The target was a DUF2750 domain-containing protein from Rhizobiaceae.

Target sequence: MSLVAAHTHAFFNEVTQSGFVWTIRDEAGFPTSTNQSNEAAMPFWSSEIRARRIVDQVPAYRGFIPHKLPVEVFLDRWLQGLEQDNVRVGINWSGVRATGFDIAPADVRRRLHSASTR

Starting nanobody, numbered sequentially along the chain: EVQLVESGGGLVQPGGSLRLSCAASGFDVGFATMYWVRQAPGKGLEWVSEISAFDDTTKYPDSVKGRFTISRDNAKNTLYLQMNSLRPEDTAVYYCAKGPFFRPGGDIPYRGQGTLVTVSS

Structure prediction before any mutation:
Amino acid sequence: MSLVAAHTHAFFNEVTQSGFVWTIRDEAGFPTSTNQSNEAAMPFWSSEIRARRIVDQVPAYRGFIPHKLPVEVFLDRWLQGLEQDNVRVGINWSGVRATGFDIAPADVRRRLHSASTR
Amino acid sequence: EVQLVESGGGLVQPGGSLRLSCAASGFDVGFATMYWVRQAPGKGLEWVSEISAFDDTTKYPDSVKGRFTISRDNAKNTLYLQMNSLRPEDTAVYYCAKGPFFRPGGDIPYRGQGTLVTVSS
């Protein structure tokens, strides 16, 4: 299993266990990143520690602060808004380049709903 | 297609009030972060209010806090800016704008044509 795949697996397990998701923001709002195919993603983490590592280590995110969400708010409002805007969910991006998988909001909703209904 | 059409601007005396409207189409304002921005003569764009798609929180810079109120009516797909206690320095073209792509390019990616507010005695 690749490191990126392991971080992705951990996201769904940790969010299901804790009931919370984290992103980052500053005074201007929530950041996105655009890949070479012009696809935008907004980053999310399964723990505060994961988000804090990114704001501490990645120069582009210097000055951002972690932002906590109940998973229900994430599912019911955030994923719908991101889907409407064609913005993918960045999953547990890590390292000094903040790299990781980006997953469509519908797929994230499906995987979190499946895990929560058991 | 995203479209935003502002209205409600005009001439008003200092201390007066105006309500601006922004009719939106092509998306649901209830699931979008929305902004009002303004451009005074000879100046750049200034952010004056935000309503979050994510938790409905509102934010204002100190220059308008307590005087301006952003709101939306999701059934009408319309954004509003209530402006009270208007001052001559509030004179500007006001634009409605849609997020969430805040960072790339420095511009607000979707905004309307604007509506002029003139505050003059």
């Amino acid at each position: 299993m690749s490191l990126v795949a392991a971080h992705t697996h951990a996201f769904f397990n940790e969010v299901t266990q804790s009931g919370f998701v984290w992103t980052i923001r500053d005074e201007a709002g929530f950041p996105t990143s655009t890949n070479q195919s012009n696809e935008a993603a907004m980053p999310f983490w399964s723990s505060e520690i994961r988000a804090r590592r990114i704001v501490d280590q990645v120069p582009a995110y210097r000055g951002f602060i972690p932002h906590k969400l109940p998973v229900e708010v994430f599912l019911d409002r955030w994923l719908q808004g991101l889907e409407q805007d064609n913005v993918r969910v960045g999953i547990n991006w890590s390292g000094v380049r903040a790299t990781g998988f980006d997953i469509a909001p519908a797929d994230v909703r499906r995987r979190l709903h499946s895990a929560s209904t058991r | 297609e995203v479209q935003l059409v502002e209205s409600g601007g005009g001439l008003v005396q200092p201390g007066g009030s105006l309500r601006l409207s922004c009719a939106a189409s092509g998306f649901d304002v209830g699931f979008a972060t929305m902004y009002w921005v303004r451009q005074a003569p000879g100046k750049g764009l200034e952010w004056v209010s935000e309503i979050s798609a994510f938790d409905d929180t509102t934010k204002y810079p100190d220059s308008v806090k307590g005087r301006f109120t952003i709101s939306r009516d999701n059934a009408k797909n319309t954004l509003y800016l209530q402006m009270n206690s208007l001052r001559p320095e509030d004179t500007a073209v006001y634009y409605c704008a849609k997020g969430p792509f805040f960072r790339p390019g420095g511009d607000i990616p979707y905004r309307g044509q604007g509506t002029l507010v003139t505050v003059s005695s």

All structures and binding effects here came from computation, not measurement.

## Variant 1: F31Q and F54V

These edits replaced two binder aromatics, Phe31 in CDR1 and Phe54 in CDR2. Their contacts were unknown because the starting design could not be placed reliably on the target. With both edits, the complex was predicted to form less readily. Placement stayed uncertain, neither edit could be blamed individually, and the start remained the working design.

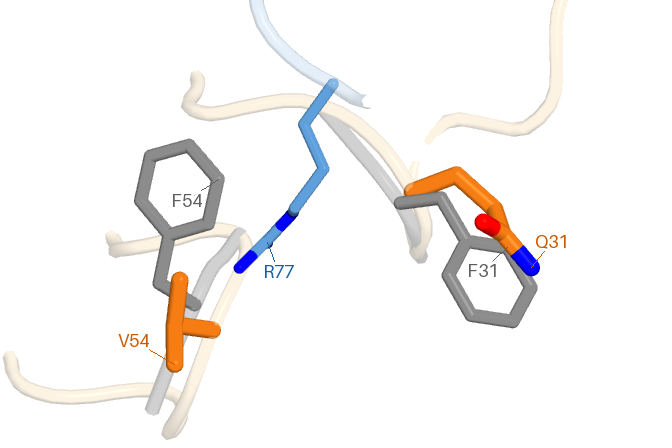
F31Q and F54V overlaid near target Arg77, with old side chains gray, new ones orange and target residues blue. Each close-up shows one of several predicted models, with close polar atoms joined by dashes; some don't hold up in repeat predictions, and the text doesn't count them.

## Variant 2: A32Q

Binder Ala32 in CDR1, also without known partners, became a longer, polar glutamine. The edit was evaluated for its effect on binding, and the prediction was unfavorable. No dependable binding geometry emerged to explain why.

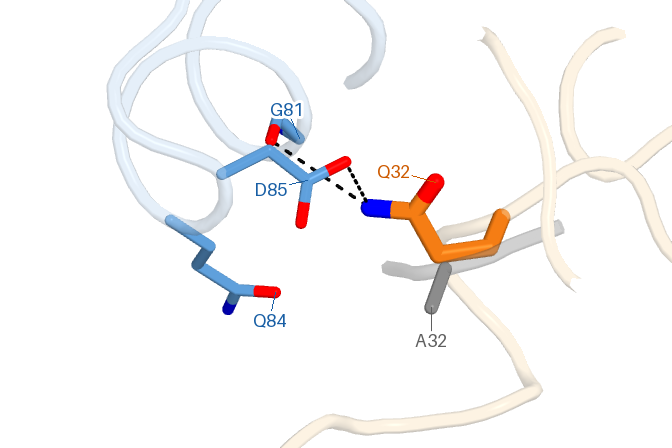
A32Q with target Gly81, Gln84 and Asp85.

## Variant 3: F54Y and R103G

Binder Phe54 gained a hydroxyl and Arg103 in CDR3 lost its side chain; neither had assignable contacts. The modelled result was a loss of binding relative to the working design. The complex remained too uncertain to suggest a cause.

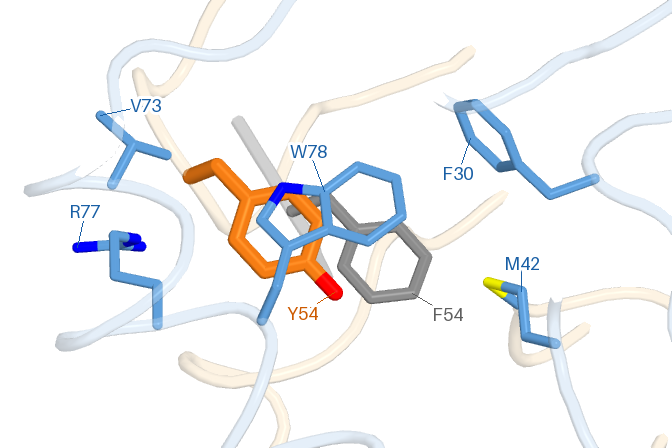
F54Y with target Phe30, Met42, Arg77 and Trp78.

## Variant 4: F54Y and R103L

The same two binder residues changed, with Arg103 this time becoming a hydrophobic leucine. Weaker binding was computed for the pair, again without trustworthy contacts to interpret.

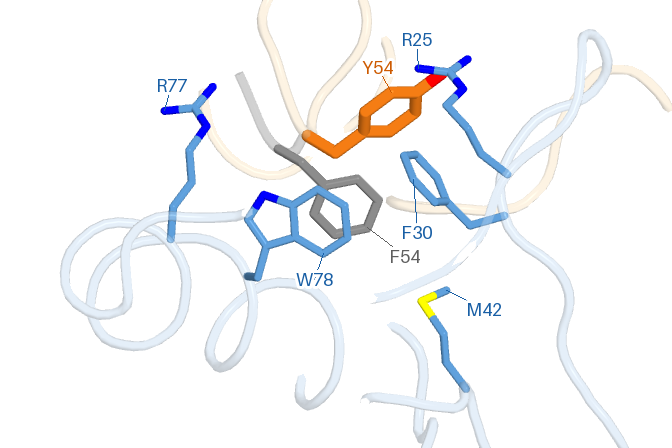
F54Y with target Arg25, Phe30, Arg77 and Trp78.

## Variant 5: F31I

Binder Phe31, its partners still unknown, traded its ring for a branched aliphatic side chain. The mutant's predicted binding was diminished. Keeping the position hydrophobic was apparently insufficient, though no reliable structure showed why.

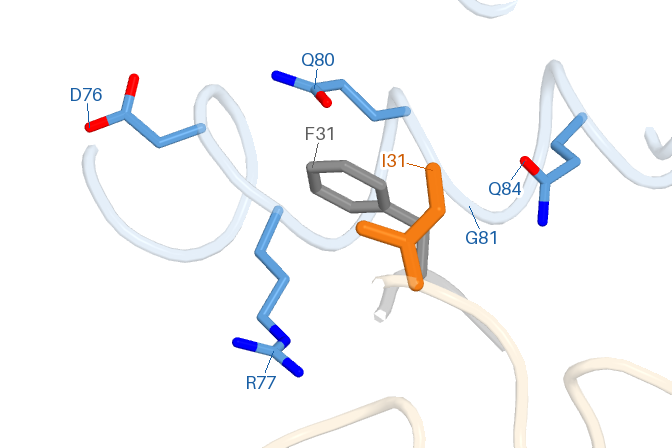
F31I with target Arg77, Gln80, Gly81 and Gln84.

## Variant 6: D28Y

Binder Asp28 in CDR1, which had no established contacts, went from acidic to aromatic. After this edit, the nanobody was expected to bind more loosely. Its position on the target was still unresolved, and the start remained the working design.

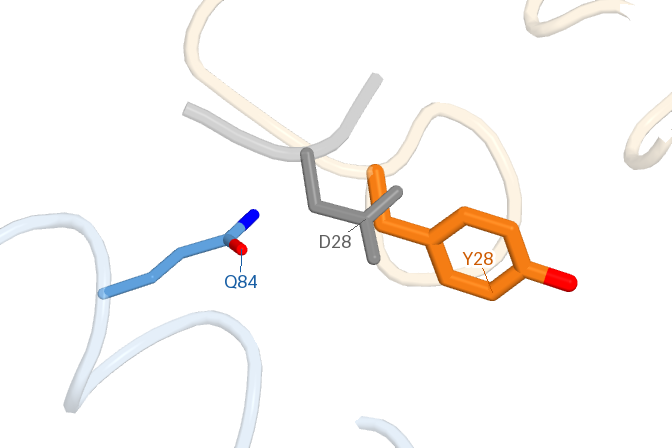
D28Y with target Gln84.

## Variant 7: P104S

Binder Pro104 in CDR3, likewise without established contacts, became serine. Upon this edit, the complex was predicted to form far more readily, and the variant became the working design.

The nanobody now had a well-defined place on the target. Ser104 made a backbone-to-backbone hydrogen bond with target loop residue Ala28, and its hydroxyl also bonded to that residue's backbone. Proline has no amide hydrogen and restricts backbone shape, so removing it plausibly let CDR3 pair with this loop.

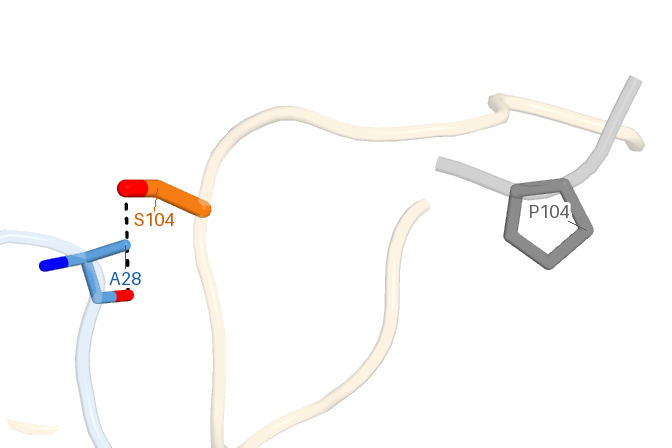
P104S overlaid beside target Ala28.

## Variant 8: R103L

Leucine replaced binder Arg103, which formed a salt bridge with target Asp26 and lay against Ala28 and Gly29. The computed verdict on binding was strongly unfavorable, and the nanobody could no longer be placed reliably. Leucine cannot pair with a carboxylate, so this particular design may have depended on the salt bridge to anchor CDR3.

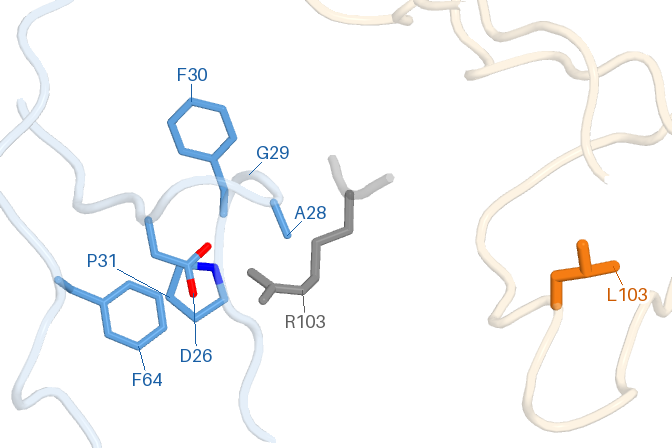
R103L overlaid near target Asp26, Ala28, Gly29 and Phe30.

## Variant 9: F31Y and R103L

Binder Phe31, which rested on the target's helical Arg77, Gln80 and Gly81 and made a backbone hydrogen bond to Gln84, became tyrosine. Binder Arg103, the partner of target Asp26, again became leucine. The prediction was a large loss of binding relative to the working design, with no dependable geometry. Since R103L alone had done similar damage, the tyrosine's effect could not be judged.

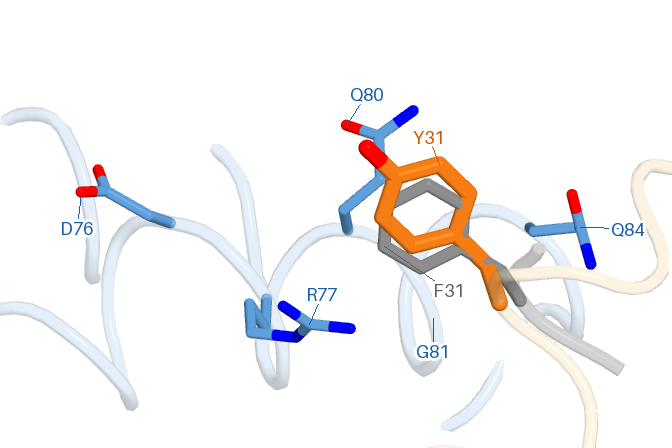
F31Y with target Arg77, Gln80, Gly81 and Gln84.

## Variant 10: S52T and A53G

In the binder's CDR2, Ser52 gained a methyl group and Ala53 lost one. Ser52 had no consistent target contact, while the Ala53 backbone hydrogen-bonded to target Arg77. Tighter binding was computed, and both edits joined the working design.

Thr52 only grazed Arg77, and Gly53 kept the hydrogen bond. Binder Phe54 gained its own backbone bond to Arg77 while losing contact with target Gly29. Binder Phe102 and Ser104 settled against target Phe30 and Ala28, respectively. A smaller, more flexible residue at 53 may have let CDR2 fit around Arg77, but neither edit was tested alone.

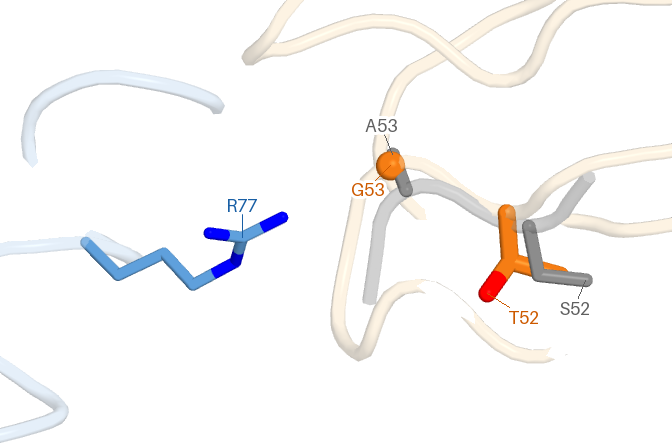
S52T and A53G with target Arg77.

## Variant 11: F101L

Leucine replaced binder Phe101 in CDR3, which lay across target Arg77, Trp78 and Gly81 and made a backbone hydrogen bond to Asp85. Modelled binding was greatly diminished in this mutant.

Leu101 kept only the Gly81 contact and the Asp85 bond. Binder Phe54 lost its hold on target Arg77 and Trp78, and binder Asp56 lost its salt bridge to Arg77. New contacts, including binder Phe102 against target Trp78 and Leu82, did not compensate. The broad ring probably seated the nanobody on the helix in a way that also positioned CDR2.

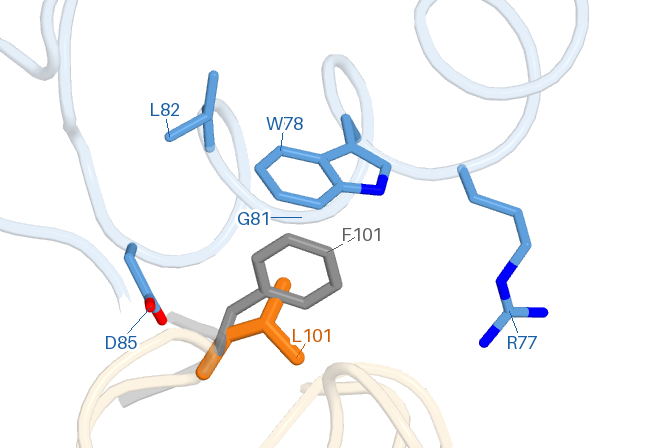
F101L with target Arg77, Trp78, Gly81 and Asp85.

## Variant 12: F54D

Binder Phe54, which touched target Phe30 and Trp78 and bonded to Arg77 through its backbone, became aspartate. Afterward, the nanobody was expected to bind more loosely.

Asp54 kept the same partners. Elsewhere, binder Arg103 gained a hydrogen bond to the target Gly29 backbone, and Ser104 lost its packing against target Ala28. The likely cost was putting a small, strongly hydrated carboxylate against two aromatic rings.

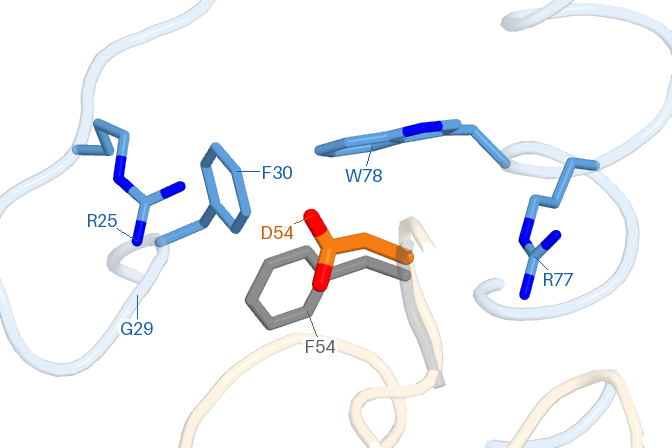
F54D with target Arg25, Phe30, Arg77 and Trp78.

## Variant 13: D56E

Binder Asp56 in CDR2, salt-bridged to target Arg77, was lengthened by one methylene. Upon this edit, the complex was predicted to form about as readily, and the working design kept aspartate.

Glu56 preserved the bridge, suggesting that charge mattered more than length. Other contacts shifted with little net effect, including loss of the backbone bond from binder Phe54 to Arg77.

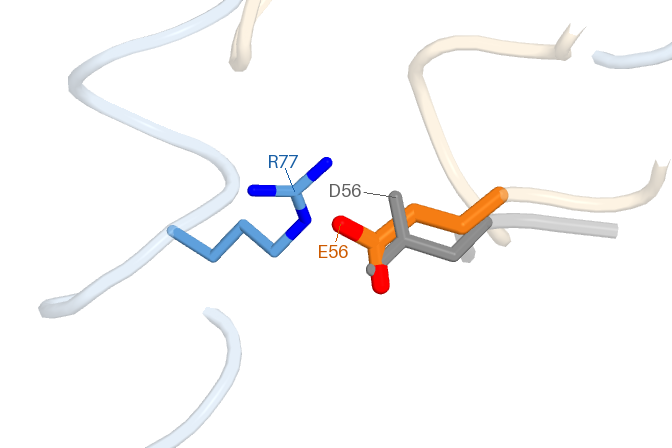
D56E with target Arg77.

## Variant 14: G53D

Aspartate replaced binder Gly53, whose backbone hydrogen-bonded to target Arg77. The predicted effect on binding was strongly unfavorable, and no reliable arrangement remained. Although an acid near arginine might look attractive, this turn probably had little room for the side chain or needed a backbone shape that aspartate disfavored.

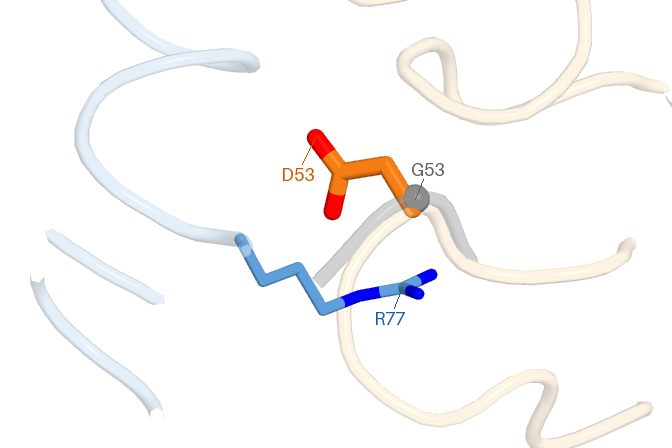
G53D overlaid beside target Arg77.

## Variant 15: G53V and D55M

Binder Gly53, with its backbone bond to target Arg77, became valine, while Asp55, which only brushed that arginine, became methionine. The computed result was a large loss of binding against the working design, leaving the nanobody's placement uncertain. Crowding at 53 would fit the G53D result, although D55M could also have contributed.

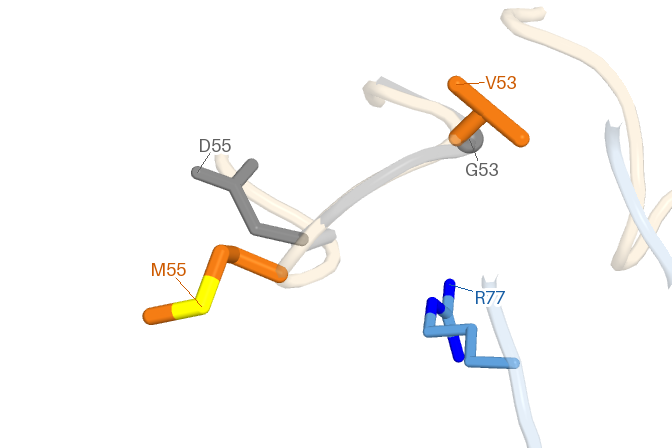
G53V and D55M overlaid beside target Arg77.

## Variant 16: F54Y and R103L

Tyrosine replaced binder Phe54, which sat against target Phe30 and Trp78. Leucine replaced binder Arg103, which paired with target Asp26 and touched Ala28. Tighter binding was computed, and both edits were carried forward.

Tyr54 kept the aromatic contacts and the backbone bond to target Arg77, and added a hydrogen bond to target Arg25. Leu103 only skimmed target Ala28 and Phe30. The salt bridge was gone, as were binder Gly30's backbone bond to Arg77 and Ser104's packing against Ala28.

The tyrosine's new bond may have helped, but no variant isolated it. The same pair had fared worse on the starting design, and R103L alone far worse in variant 8. Perhaps the remodelled CDR2 now held well enough to make the Asp26 bridge dispensable.

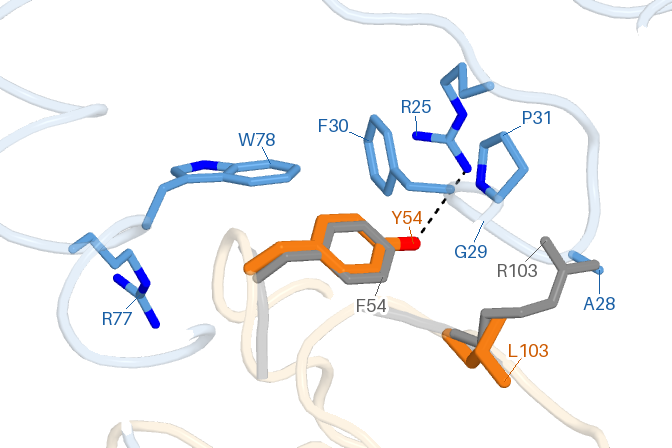
F54Y and R103L with target Arg25, Ala28, Phe30, Arg77 and Trp78.

## Variant 17: S104E

Binder Ser104, paired backbone to backbone with target Ala28, became glutamate. The mutant showed diminished predicted binding, so serine stayed.

Glu104 kept the pairing and added a salt bridge to target Arg25, while binder Phe102 lost contact with target Asp85. These contacts did not clearly explain the result; the new bridge may not have repaid the cost of desolvating and ordering a long charged side chain.

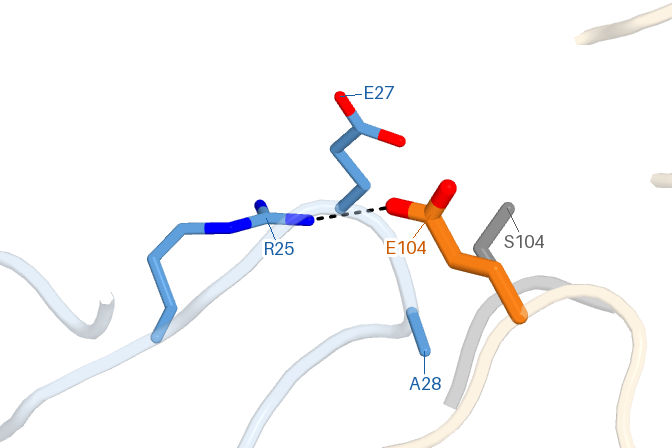
S104E with target Arg25, Glu27 and Ala28.

## Variant 18: P109Q

Binder Pro109 in CDR3, which made no lasting target contact, became glutamine. After this edit, the nanobody was expected to bind more tightly, and the variant became the working design. Gln109 made no lasting contact either, so the interface offered no direct explanation. An effect on CDR3 shape was one possibility.

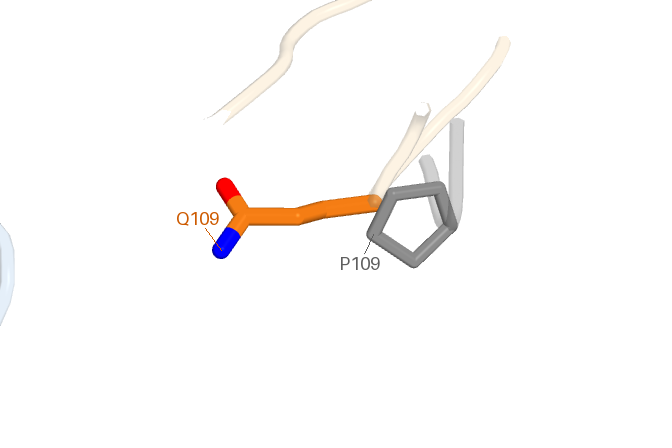
P109Q, with no target residue close enough to be drawn.

## What the predictions favored

The best design overall carried S52T, A53G, F54Y, R103L, P104S and P109Q. It had a confidently modelled interface and was predicted to bind far better than the start.

Final sequence: EVQLVESGGGLVQPGGSLRLSCAASGFDVGFATMYWVRQAPGKGLEWVSEITGYDDTTKYPDSVKGRFTISRDNAKNTLYLQMNSLRPEDTAVYYCAKGPFFLSGGDIQYRGQGTLVTVSS

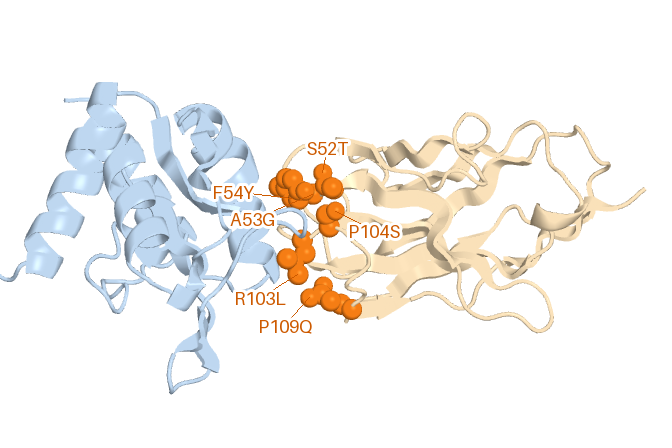
The final complex, with the target pale blue, the binder pale orange and side chains that differ from the start as orange spheres.

Against the target's helix, the predictions favored aromatic rings at binder positions 31 and 101, covering the surface around Arg77 and Gly81. Binder Asp28 and Phe31 added backbone bonds to target Gln84, and binder Lys98 paired with target Asp85. Either acid at binder position 56 suited target Arg77, which also lay near the like-charged framework Arg72, a possible repulsion left untested.

Along the target's loop, the models favored backbone pairing, from binder Phe102 to target Phe30 and from a small serine at 104 to target Ala28. Phe102 also packed against target Phe30, Thr32, Met42, Asp85 and Val87. In CDR2, they favored a tiny residue at 53 and an aromatic at 54, where tyrosine could reach target Arg25.

The binder choices they disfavored were proline or glutamate at 104, larger side chains at 53, aspartate at 54, and aliphatic replacements for the rings at 31 and 101. Giving up Arg103 came out ahead only alongside Tyr54, once Thr52, Gly53 and Ser104 were in place.